The surface this nanobody covered on its target, a eukaryotic acylphosphatase, was mainly a stretch of β-sheet, running out to an edge strand and the proline-rich loop that follows it.

Target sequence: MQPASLPYQHITFEVFGRVQGVFFRKHTQRRAAELGLVGWVRNAEHGSVQGEAQGARDAIEAMKIWLRTKGSPKSRIDRCDIIDMPPTQQLSFDAFEVVK

Starting nanobody sequence: QVQLVESGGGSVQAGGSLRLSCAASGRTDGIRVVAWFRQAPGKERENVAVIDLLEGTWYYAESVKGRFTISRDNAKNTVYLQMNSLKPEDTAVYYCAAIDQWLLLGGKPPFSYYWGQGTQVTVSS

This is the structural model for those sequences.
């Protein structure tokens, strides 16, 4: 069993639906920055949006809700797969970036 | 491509145990993370356990801590979920998923989620 109180949660996510061509990535970056999260987001070849996020537990939980239920104004979220990765002692990214 | 096949599901009484297997085939040398999910009728899919195959670290959902153990057999490209002290609320279809991701430590995307077909676990009281 890992130590229970490492400071940063870490997730991967993939969002399916009408999520490309609707500024989803830009709004994801904006929301992540508001929450103090680091990581990245991109469009995947098969039409989904995928990424990683790291940060404080409360911020990560808020981000999960946003990814599952809100998204960008013109998006439609049909499914959101989130993997809760092992928590980390340090952040792996400097900011939250949109990636090609 | 990666194909994932779950096995080991079945019916048991509460308090019993089952071991699920997630066997990977195809281009498996890039798989870094394997996760177990479950989905009960009328509920959203829940991430129950994750193993990072490179770092040897893991995650467990609070609902299964102390009862479930994720492990691997490197020689067989297989990850296991040992489920002990099973409860009726553990009844669900269990899926394994994999990420071919070396990028979690500063690499670049893309990554893909690969999913198995699922295996039913039923726990009766």
């Amino acid at each position: 069993m890992q130590p229970a109180s490492l400071p940063y949660q870490h997730i991967t996510f993939e969002v399916f639906g009408r999520v490309q061509g609707v500024f989803f990535r830009k709004h994801t970056q904006r929301r992540a920055a508001e929450l103090g999260l680091v990581g990245w987001v991109r469009n995947a070849e098969h039409g989904s949006v995928q990424g990683e996020a790291q940060g404080a537990r409360d911020a990560i939980e808020a981000m999960k809700i946003w990814l599952r239920t809100k998204g960008s104004p013109k998006s439609r979220i049909d499914r959101c797969d989130i993997i809760d990765m092992p928590p980390t002692q340090q952040l792996s990214f400097d900011a939250f970036e949109v990636v090609k | 491509q990666v194909q994932l096949v779950e096995s080991g599901g079945g019916s048991v009484q509460a308090g019993g145990s089952l071991r699920l297997s997630c066997a990977a085939s195809g281009r498996t040398d890039g798989i870094r993370v394997v996760a177990w999910f479950r989905q009960a009728p009328g509920k959203e899919r829940e991430n129950v356990a994750v193993i990072d195959l490179l770092e040897g670290t893991w995650y467990y959902a609070e609902s299964v801590k102390g009862r479930f153990t994720i492990s691997r057999d490197n020689a067989k490209n297989t990850v296991y979920l040992q489920m002990n002290s099973l409860k009726p609320e553990d009844t669900a279809v269990y899926y394994c998923a994999a990420i071919d991701q070396w990028l979690l430590l500063g690499g670049k995307p893309p990554f893909s989620y690969y999913w198995g077909q699922g295996t039913q676990v039923t726990v009766s009281s």

Residues are numbered sequentially along each chain, not by an antibody scheme. All the structures and binding outcomes described here came from computation, and none from experiment.

At the start, the binder's CDR3 lay across the sheet, with Phe111 against the target's Trp40 and Gln50, and Tyr113 along the target's Thr12, Phe13 and Glu14. CDR1, CDR2 and nearby framework residues covered the target's Asp81 to Pro86. Each variant introduced mutations into the incumbent, the best binder up to that point, and was compared with it.

Pro110→Ser, in CDR3, sent computed binding sharply up. The proline had only grazed the target's Arg42, whereas the serine hydrogen-bonded to both Arg42 and the target's Gln50. Proline has neither a polar side chain nor a backbone NH, so the gain plausibly came from giving these polar neighbours a partner. Contacts also shifted elsewhere, with the binder's Leu104 moving from the target's Glu52 to Arg42. This variant became the incumbent.

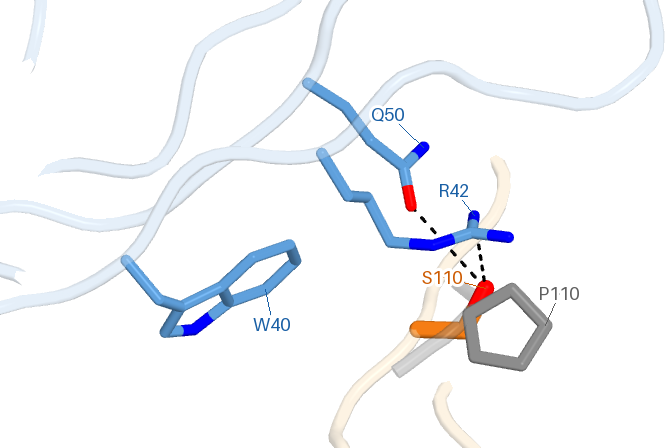
Pro110→Ser beside the target's Trp40, Arg42 and Gln50, with the old side chain in gray, the new one in orange and target residues in blue. Each close-up shows one of several predicted models, with close polar atoms joined by dashes; the description keeps to bonds found in a majority of the models.

With Phe111→Leu, also in CDR3, predicted affinity was much lower. The phenylalanine had rested on the target's Thr12, Trp40, Gln50 and Gly51. Leucine kept the backbone hydrogen bond to Gln50 but packed only against Thr12 and Trp40, and the binder's Tyr113 lost part of its hold on Thr12. A branched side chain apparently covered this patch less well than a flat ring, and the incumbent stayed.

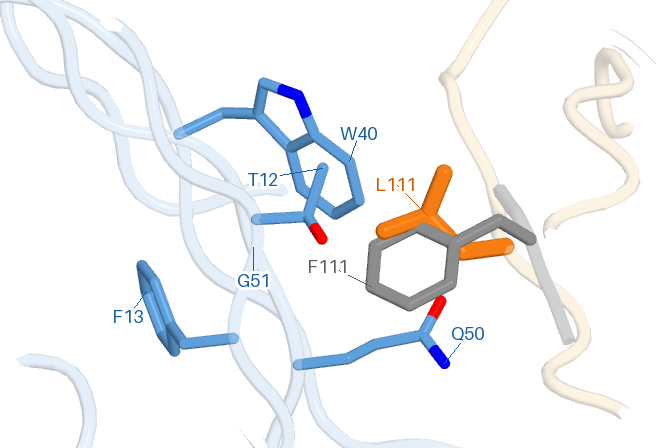
Phe111→Leu with the target's Thr12, Trp40, Gln50 and Gly51.

Tyr59→His in CDR2, combined with Phe111→Asn and Tyr113→Phe in CDR3, was predicted to be severely damaging. Asn111 found no stable contact, and Phe113 only brushed the target's Thr12, Glu14 and Ile83, without the tyrosine's hydrogen bonds. His59 traded the target's Pro87 for Asp84 and Pro86. The weakened CDR3 contacts seemed the likeliest cause, though the mutations could not be judged separately. None was kept.

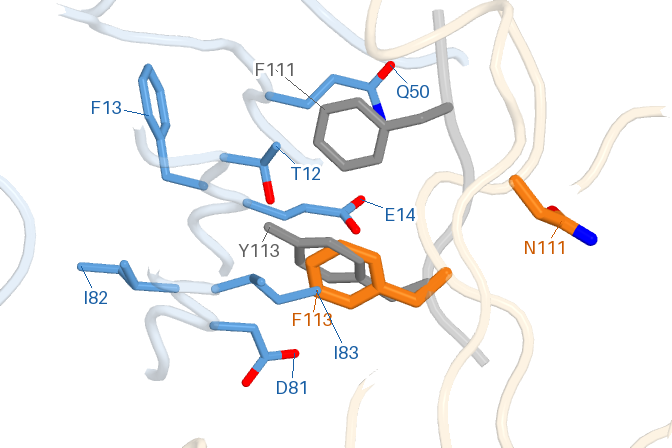
Tyr113→Phe and Phe111→Asn near the target's Thr12, Glu14, Gln50 and Ile83.

Computed binding went up with Val33→Ala in CDR1 and Tyr59→Arg in CDR2. Alanine still packed against the target's Met85, which the binder's Val50 and Asp52 now reached too. The tyrosine had touched only the target's Pro87, while the long, flexible arginine lay along Asp84, Pro86 and Pro87 and hydrogen-bonded to Gln9 and the Met85 backbone. That wider reach may have outweighed the nearby positive charge of the target's Arg57, but the alanine could also have contributed. Both mutations entered the incumbent.

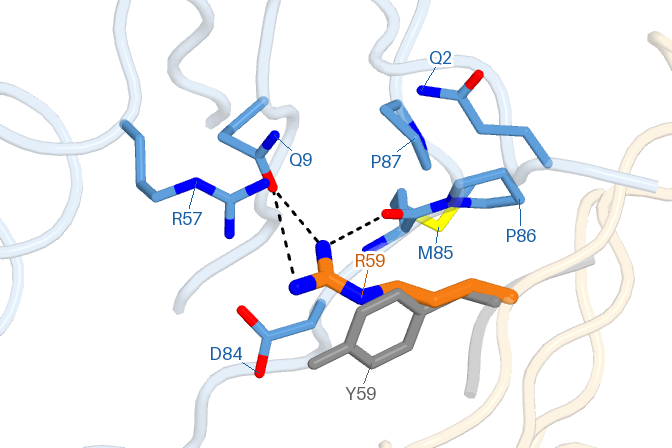
Tyr59→Arg among the target's Gln9, Arg57 and Asp84 to Pro87.

On this new background, Phe111→Leu gave a lower predicted affinity. Leucine retained the target's Thr12, Trp40 and Gln50, along with the backbone hydrogen bond, but fell short of Gly51. Glycine has no side chain, so it leaves room that a broad ring presumably fills better. The other contacts held, perhaps explaining the milder penalty this time, and phenylalanine remained.

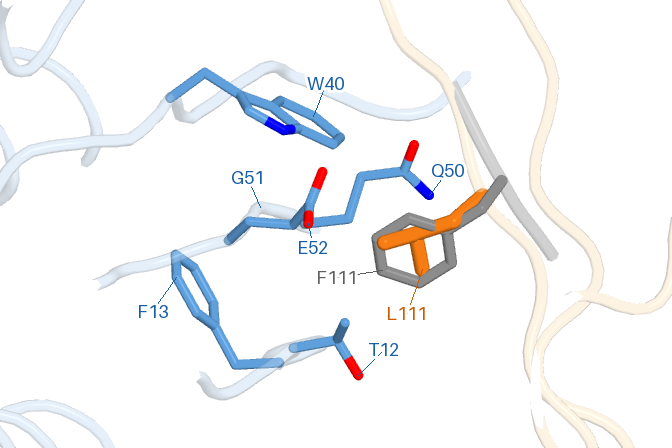
Phe111→Leu against the target's Thr12, Trp40, Gln50 and Gly51.

The CDR3 pair Pro109→Val and Tyr113→Lys drove computed binding far down. Valine touched the target's Trp40 and Val99 just as proline had. Lysine formed salt bridges with the target's Glu14 and Asp81 but gave up the tyrosine's packing and its hydrogen bonds to Thr12 and Phe13, and the binder's Ser110 lost its bond to the target's Arg42. Surface salt bridges compete with water and were probably poor compensation, although removing the proline may also have loosened the loop. The variant was dropped.

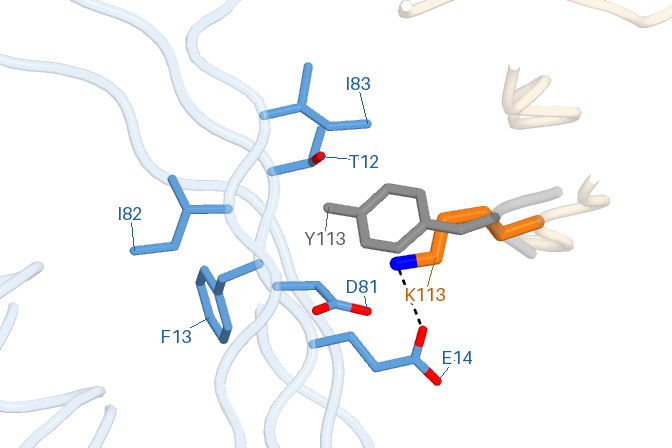
Tyr113→Lys with the target's Thr12, Phe13, Glu14 and Asp81.

Predicted affinity was far lower when Arg59→Tyr was joined by Phe111→Ile and Tyr113→Ile. The restored tyrosine touched only the target's Asp84. Ile111 stayed on the target's Trp40 and Gln50 but missed Thr12 and Gly51, and Ile113 kept only the target's Ile83. Greasy side chains alone did not seem to replace the rings, but with every mutated site losing contacts the cost could not be apportioned. The incumbent was unchanged.

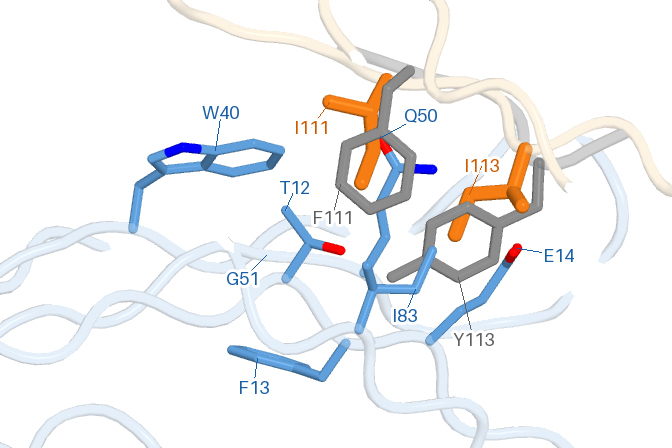
Phe111→Ile and Tyr113→Ile near the target's Thr12, Trp40, Gln50 and Ile83.

Ala35→Gly in CDR1, Asp52→Asn in CDR2 and Tyr113→Phe were together predicted to be very damaging. Glycine lost the alanine's contact with the target's Ile83, while asparagine sat on the target's Met85 and Pro86 as before. Phe113 preserved the tyrosine's packing but not its hydrogen bonds. Either loss could have mattered, and a new salt bridge from the binder's Arg32 to the target's Glu52 did not rescue the variant, which was discarded.

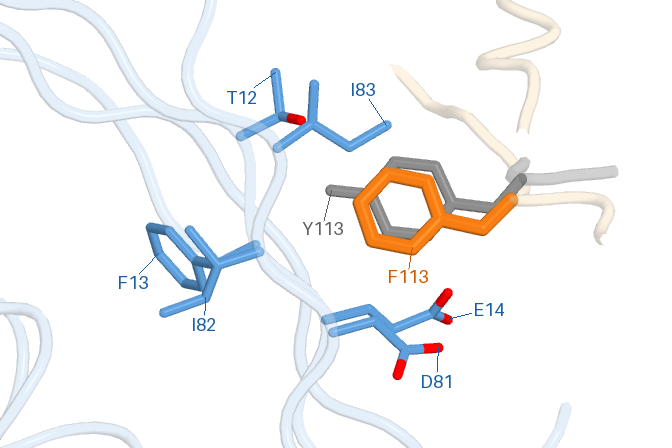
Tyr113→Phe beside the target's Thr12 to Glu14 and Asp81 to Ile83.

Computed binding went down steeply with Thr57→Val in CDR2 and Ser110→Tyr. Valine, close to threonine in shape, stayed on the target's Pro86. Tyr110 still leaned on the target's Arg42 but no longer hydrogen-bonded to it or to Gln50. That pointed to position 110 as the likelier cause, since a hydroxyl at the end of a ring sits much farther out than serine's. Neither mutation was carried forward.

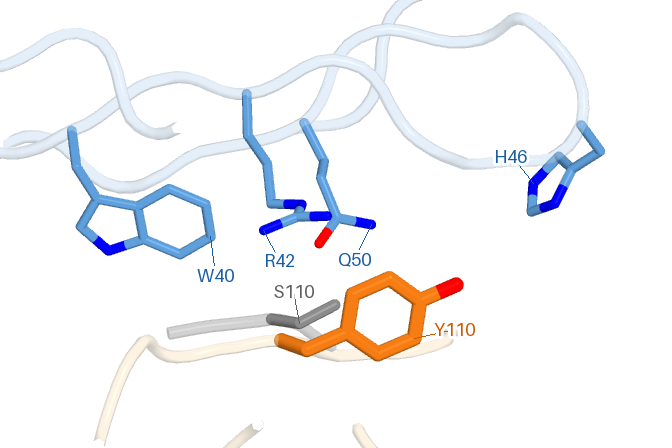
Ser110→Tyr with the target's Trp40, Arg42, His46 and Gln50.

Trp58→Thr, in CDR2, left predicted affinity essentially unchanged. In the incumbent the tryptophan made only glancing contact with the target's Pro86, and the threonine did the same. A large aromatic with so little to rest on was apparently dispensable, but replacing it gained nothing, so Trp58 stayed.

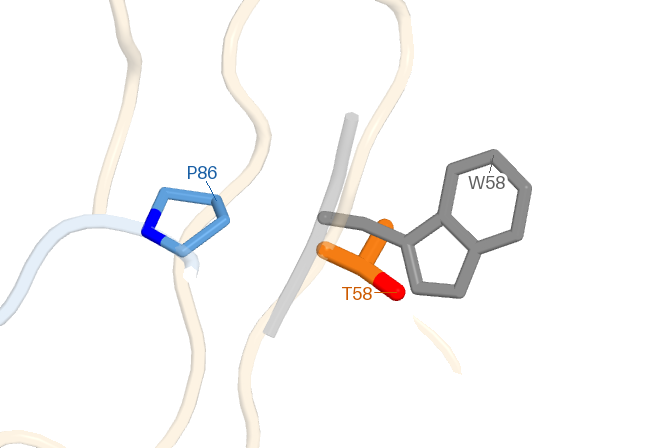
Trp58→Thr next to the target's Pro86.

For Ser110→Arg with Tyr113→Asn, the prediction was a much lower affinity. Arg110 reached a salt bridge with the target's Glu45, but it lost the serine's hydrogen bonds and brought a positive charge up against the target's Arg42. Asn113 merely skimmed the target's Glu14 and Ile83. Charge repulsion and the missing ring were both plausible causes, and the incumbent stood.

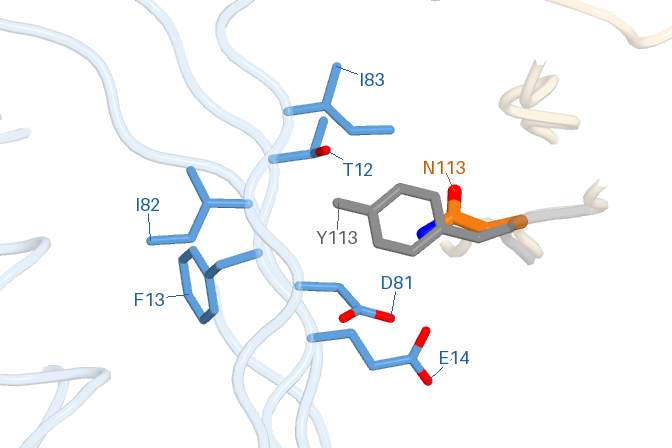
Tyr113→Asn near the target's Thr12, Glu14, Asp81 and Ile83.

Thr57→Ser was predicted to be tolerated, with no real change in binding. Serine packed against the target's Pro86 as threonine had, suggesting that the extra methyl group contributed little. With no advantage to the swap, the incumbent kept its threonine.

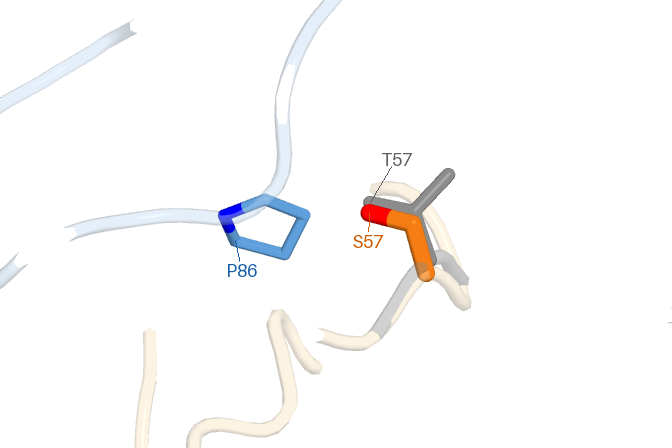
Thr57→Ser next to the target's Pro86.

When Thr57→Ser came with Leu104→Thr and Phe111→Leu in CDR3, computed binding went down. Ser57 remained on the target's Pro86, Thr104 lost the leucine's contact with the target's Arg42, and Leu111 no longer packed on the target's Gln50 or Gly51. Phe111→Leu alone had caused a comparable drop in this incumbent and could account for the result. The variant was set aside.

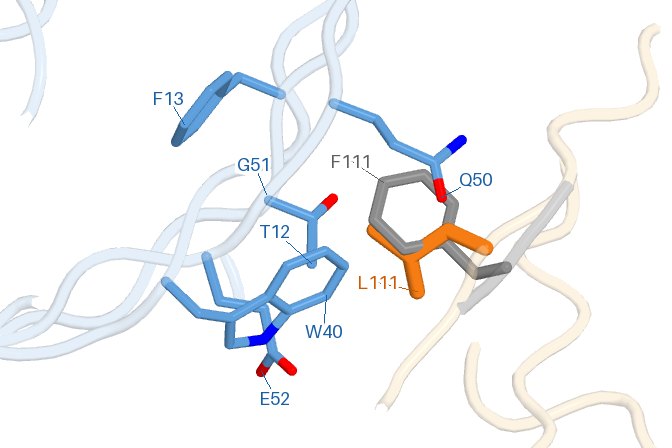
Phe111→Leu over the target's Thr12, Trp40, Gln50 and Gly51.

Tyr113→Asp on its own was predicted to be highly damaging. The tyrosine had hydrogen-bonded to the target's Thr12 and Phe13 and packed across them and Glu14, Asp81 and Ile83, whereas aspartate held no lasting contact. A short, negatively charged side chain probably suited this site badly, lacking the ring's surface and sharing the charge of Glu14 and Asp81. Tyrosine was retained.

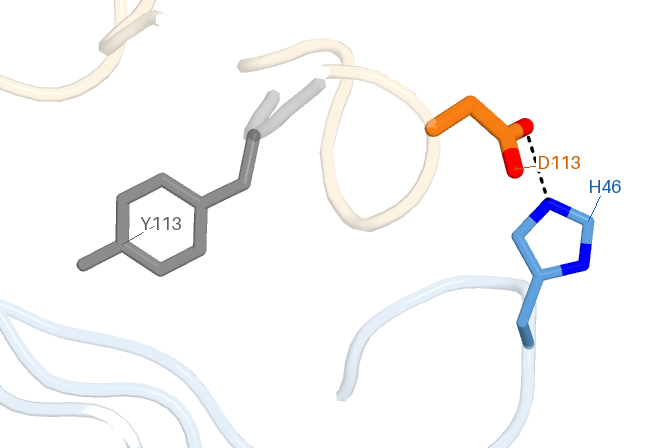
Tyr113→Asp, with the old binder laid onto the new pose and the target's His46 drawn.

Predicted affinity was lower for the combination of Asp52→His, Thr57→Ser and Phe111→Leu. Histidine sat more loosely than aspartate on the target's Met85 and Pro86, and serine kept Pro86. Leu111 again lost packing on the target's Gln50 and Gly51, while the binder's Tyr113 lost its bond to the target's Thr12 backbone. The drop resembled that from the leucine alone, so it said little about the histidine. The incumbent remained.

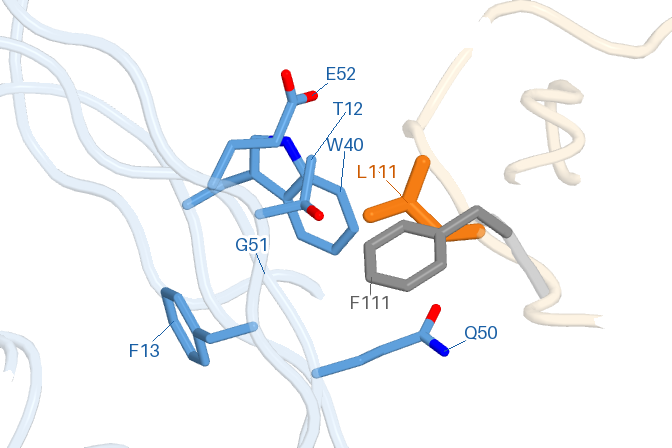
Phe111→Leu in its site by the target's Thr12, Trp40, Gln50 and Gly51.

Phe111→Arg brought computed binding a long way down. Arginine kept the backbone hydrogen bond to the target's Gln50, lay against Trp40 and added a salt bridge to Glu52, but it gave up packing on Thr12, Gln50 and Gly51. The site appeared to reward close coverage by a ring more than a charge pair, and the mutation was not adopted.

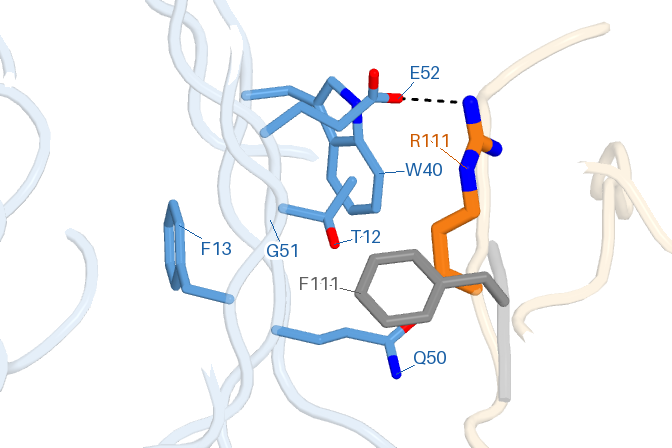
Phe111→Arg with the target's Thr12, Trp40, Gln50, Gly51 and Glu52.

Taken alone, Tyr113→Phe lowered predicted affinity. The ring still packed against the target's Thr12, Phe13, Asp81 and Ile83, but the hydrogen bonds to Thr12 and Phe13 were gone, as was the contact with Glu14. Since the side chains differ only by a hydroxyl, that group appeared to matter. The penalty was smaller than with aspartate, suggesting that the ring helped too. It was also smaller than when Ala35→Gly and Asp52→Asn came along, so at least one of those probably added a cost. Tyr113 stayed.

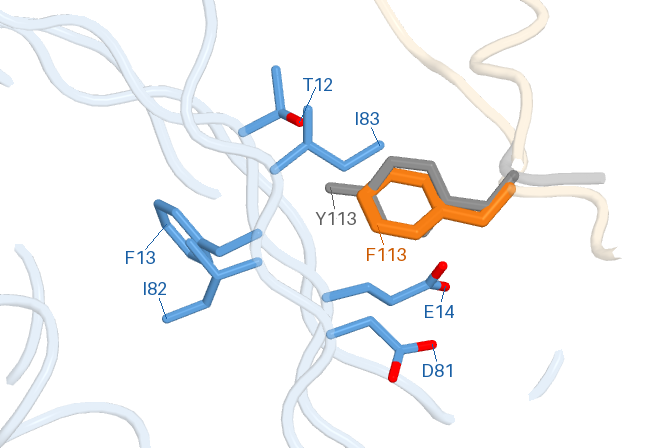
Tyr113→Phe along the target's Thr12 to Glu14 and Asp81 to Ile83.

Leu104→Thr, Lys108→Gly and Ser112→Thr, all in CDR3, were jointly predicted to be advantageous. Thr104 only brushed the target's Arg42 and Lys100, where leucine had packed on Arg42. Gly108 lost the lysine's contact with the target's Val99, and position 112 had no stable contact before or after. These contacts did not explain the gain. Removing a positive charge near Arg42 and Lys100, or letting the loop settle differently, might have helped, but no mutation was isolated. All three were carried forward.

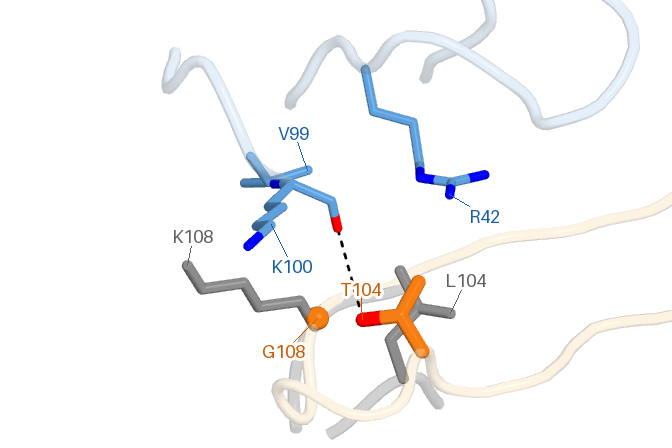
Leu104→Thr and Lys108→Gly near the target's Arg42, Val99 and Lys100.

That variant was the best overall, combining Val33→Ala, Tyr59→Arg, Leu104→Thr, Lys108→Gly, Pro110→Ser and Ser112→Thr. Its interface was modelled with confidence, and its predicted affinity was much higher than the starting nanobody's.

Final nanobody sequence: QVQLVESGGGSVQAGGSLRLSCAASGRTDGIRAVAWFRQAPGKERENVAVIDLLEGTWRYAESVKGRFTISRDNAKNTVYLQMNSLKPEDTAVYYCAAIDQWLTLGGGPSFTYYWGQGTQVTVSS

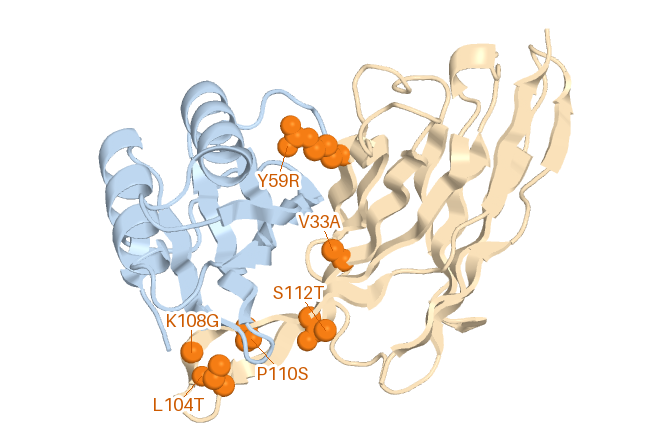
The whole final complex, with the target in pale blue, the binder in pale orange and the side chains that differ from the start as orange spheres.

Against this target, the predictions favored an interface carried by CDR3 positions 110, 111 and 113. Position 110 did best with serine, small and able to hydrogen-bond to the target's Arg42 and Gln50. Position 111 called for phenylalanine's flat ring over the target's Thr12, Trp40, Gln50 and Gly51. Position 113 called for tyrosine, with both its ring and its hydroxyl, between the target's Thr12 to Glu14 and Asp81 to Ile83.

Over the target's Asp84 to Pro87, the predictions favored binder Ala33 and Arg59 as a pair, though the arginine's hydrogen bonds were absent from the final model and only its packing persisted. They likewise favored Thr104, Gly108 and Thr112 as a set, and tolerated smaller residues at binder positions 57 and 58. They argued against aliphatic or charged replacements for either CDR3 ring, even ones that gained a salt bridge, against an acid facing the target's Glu14 and Asp81, and, more tentatively, against a bulky or positive side chain at position 110.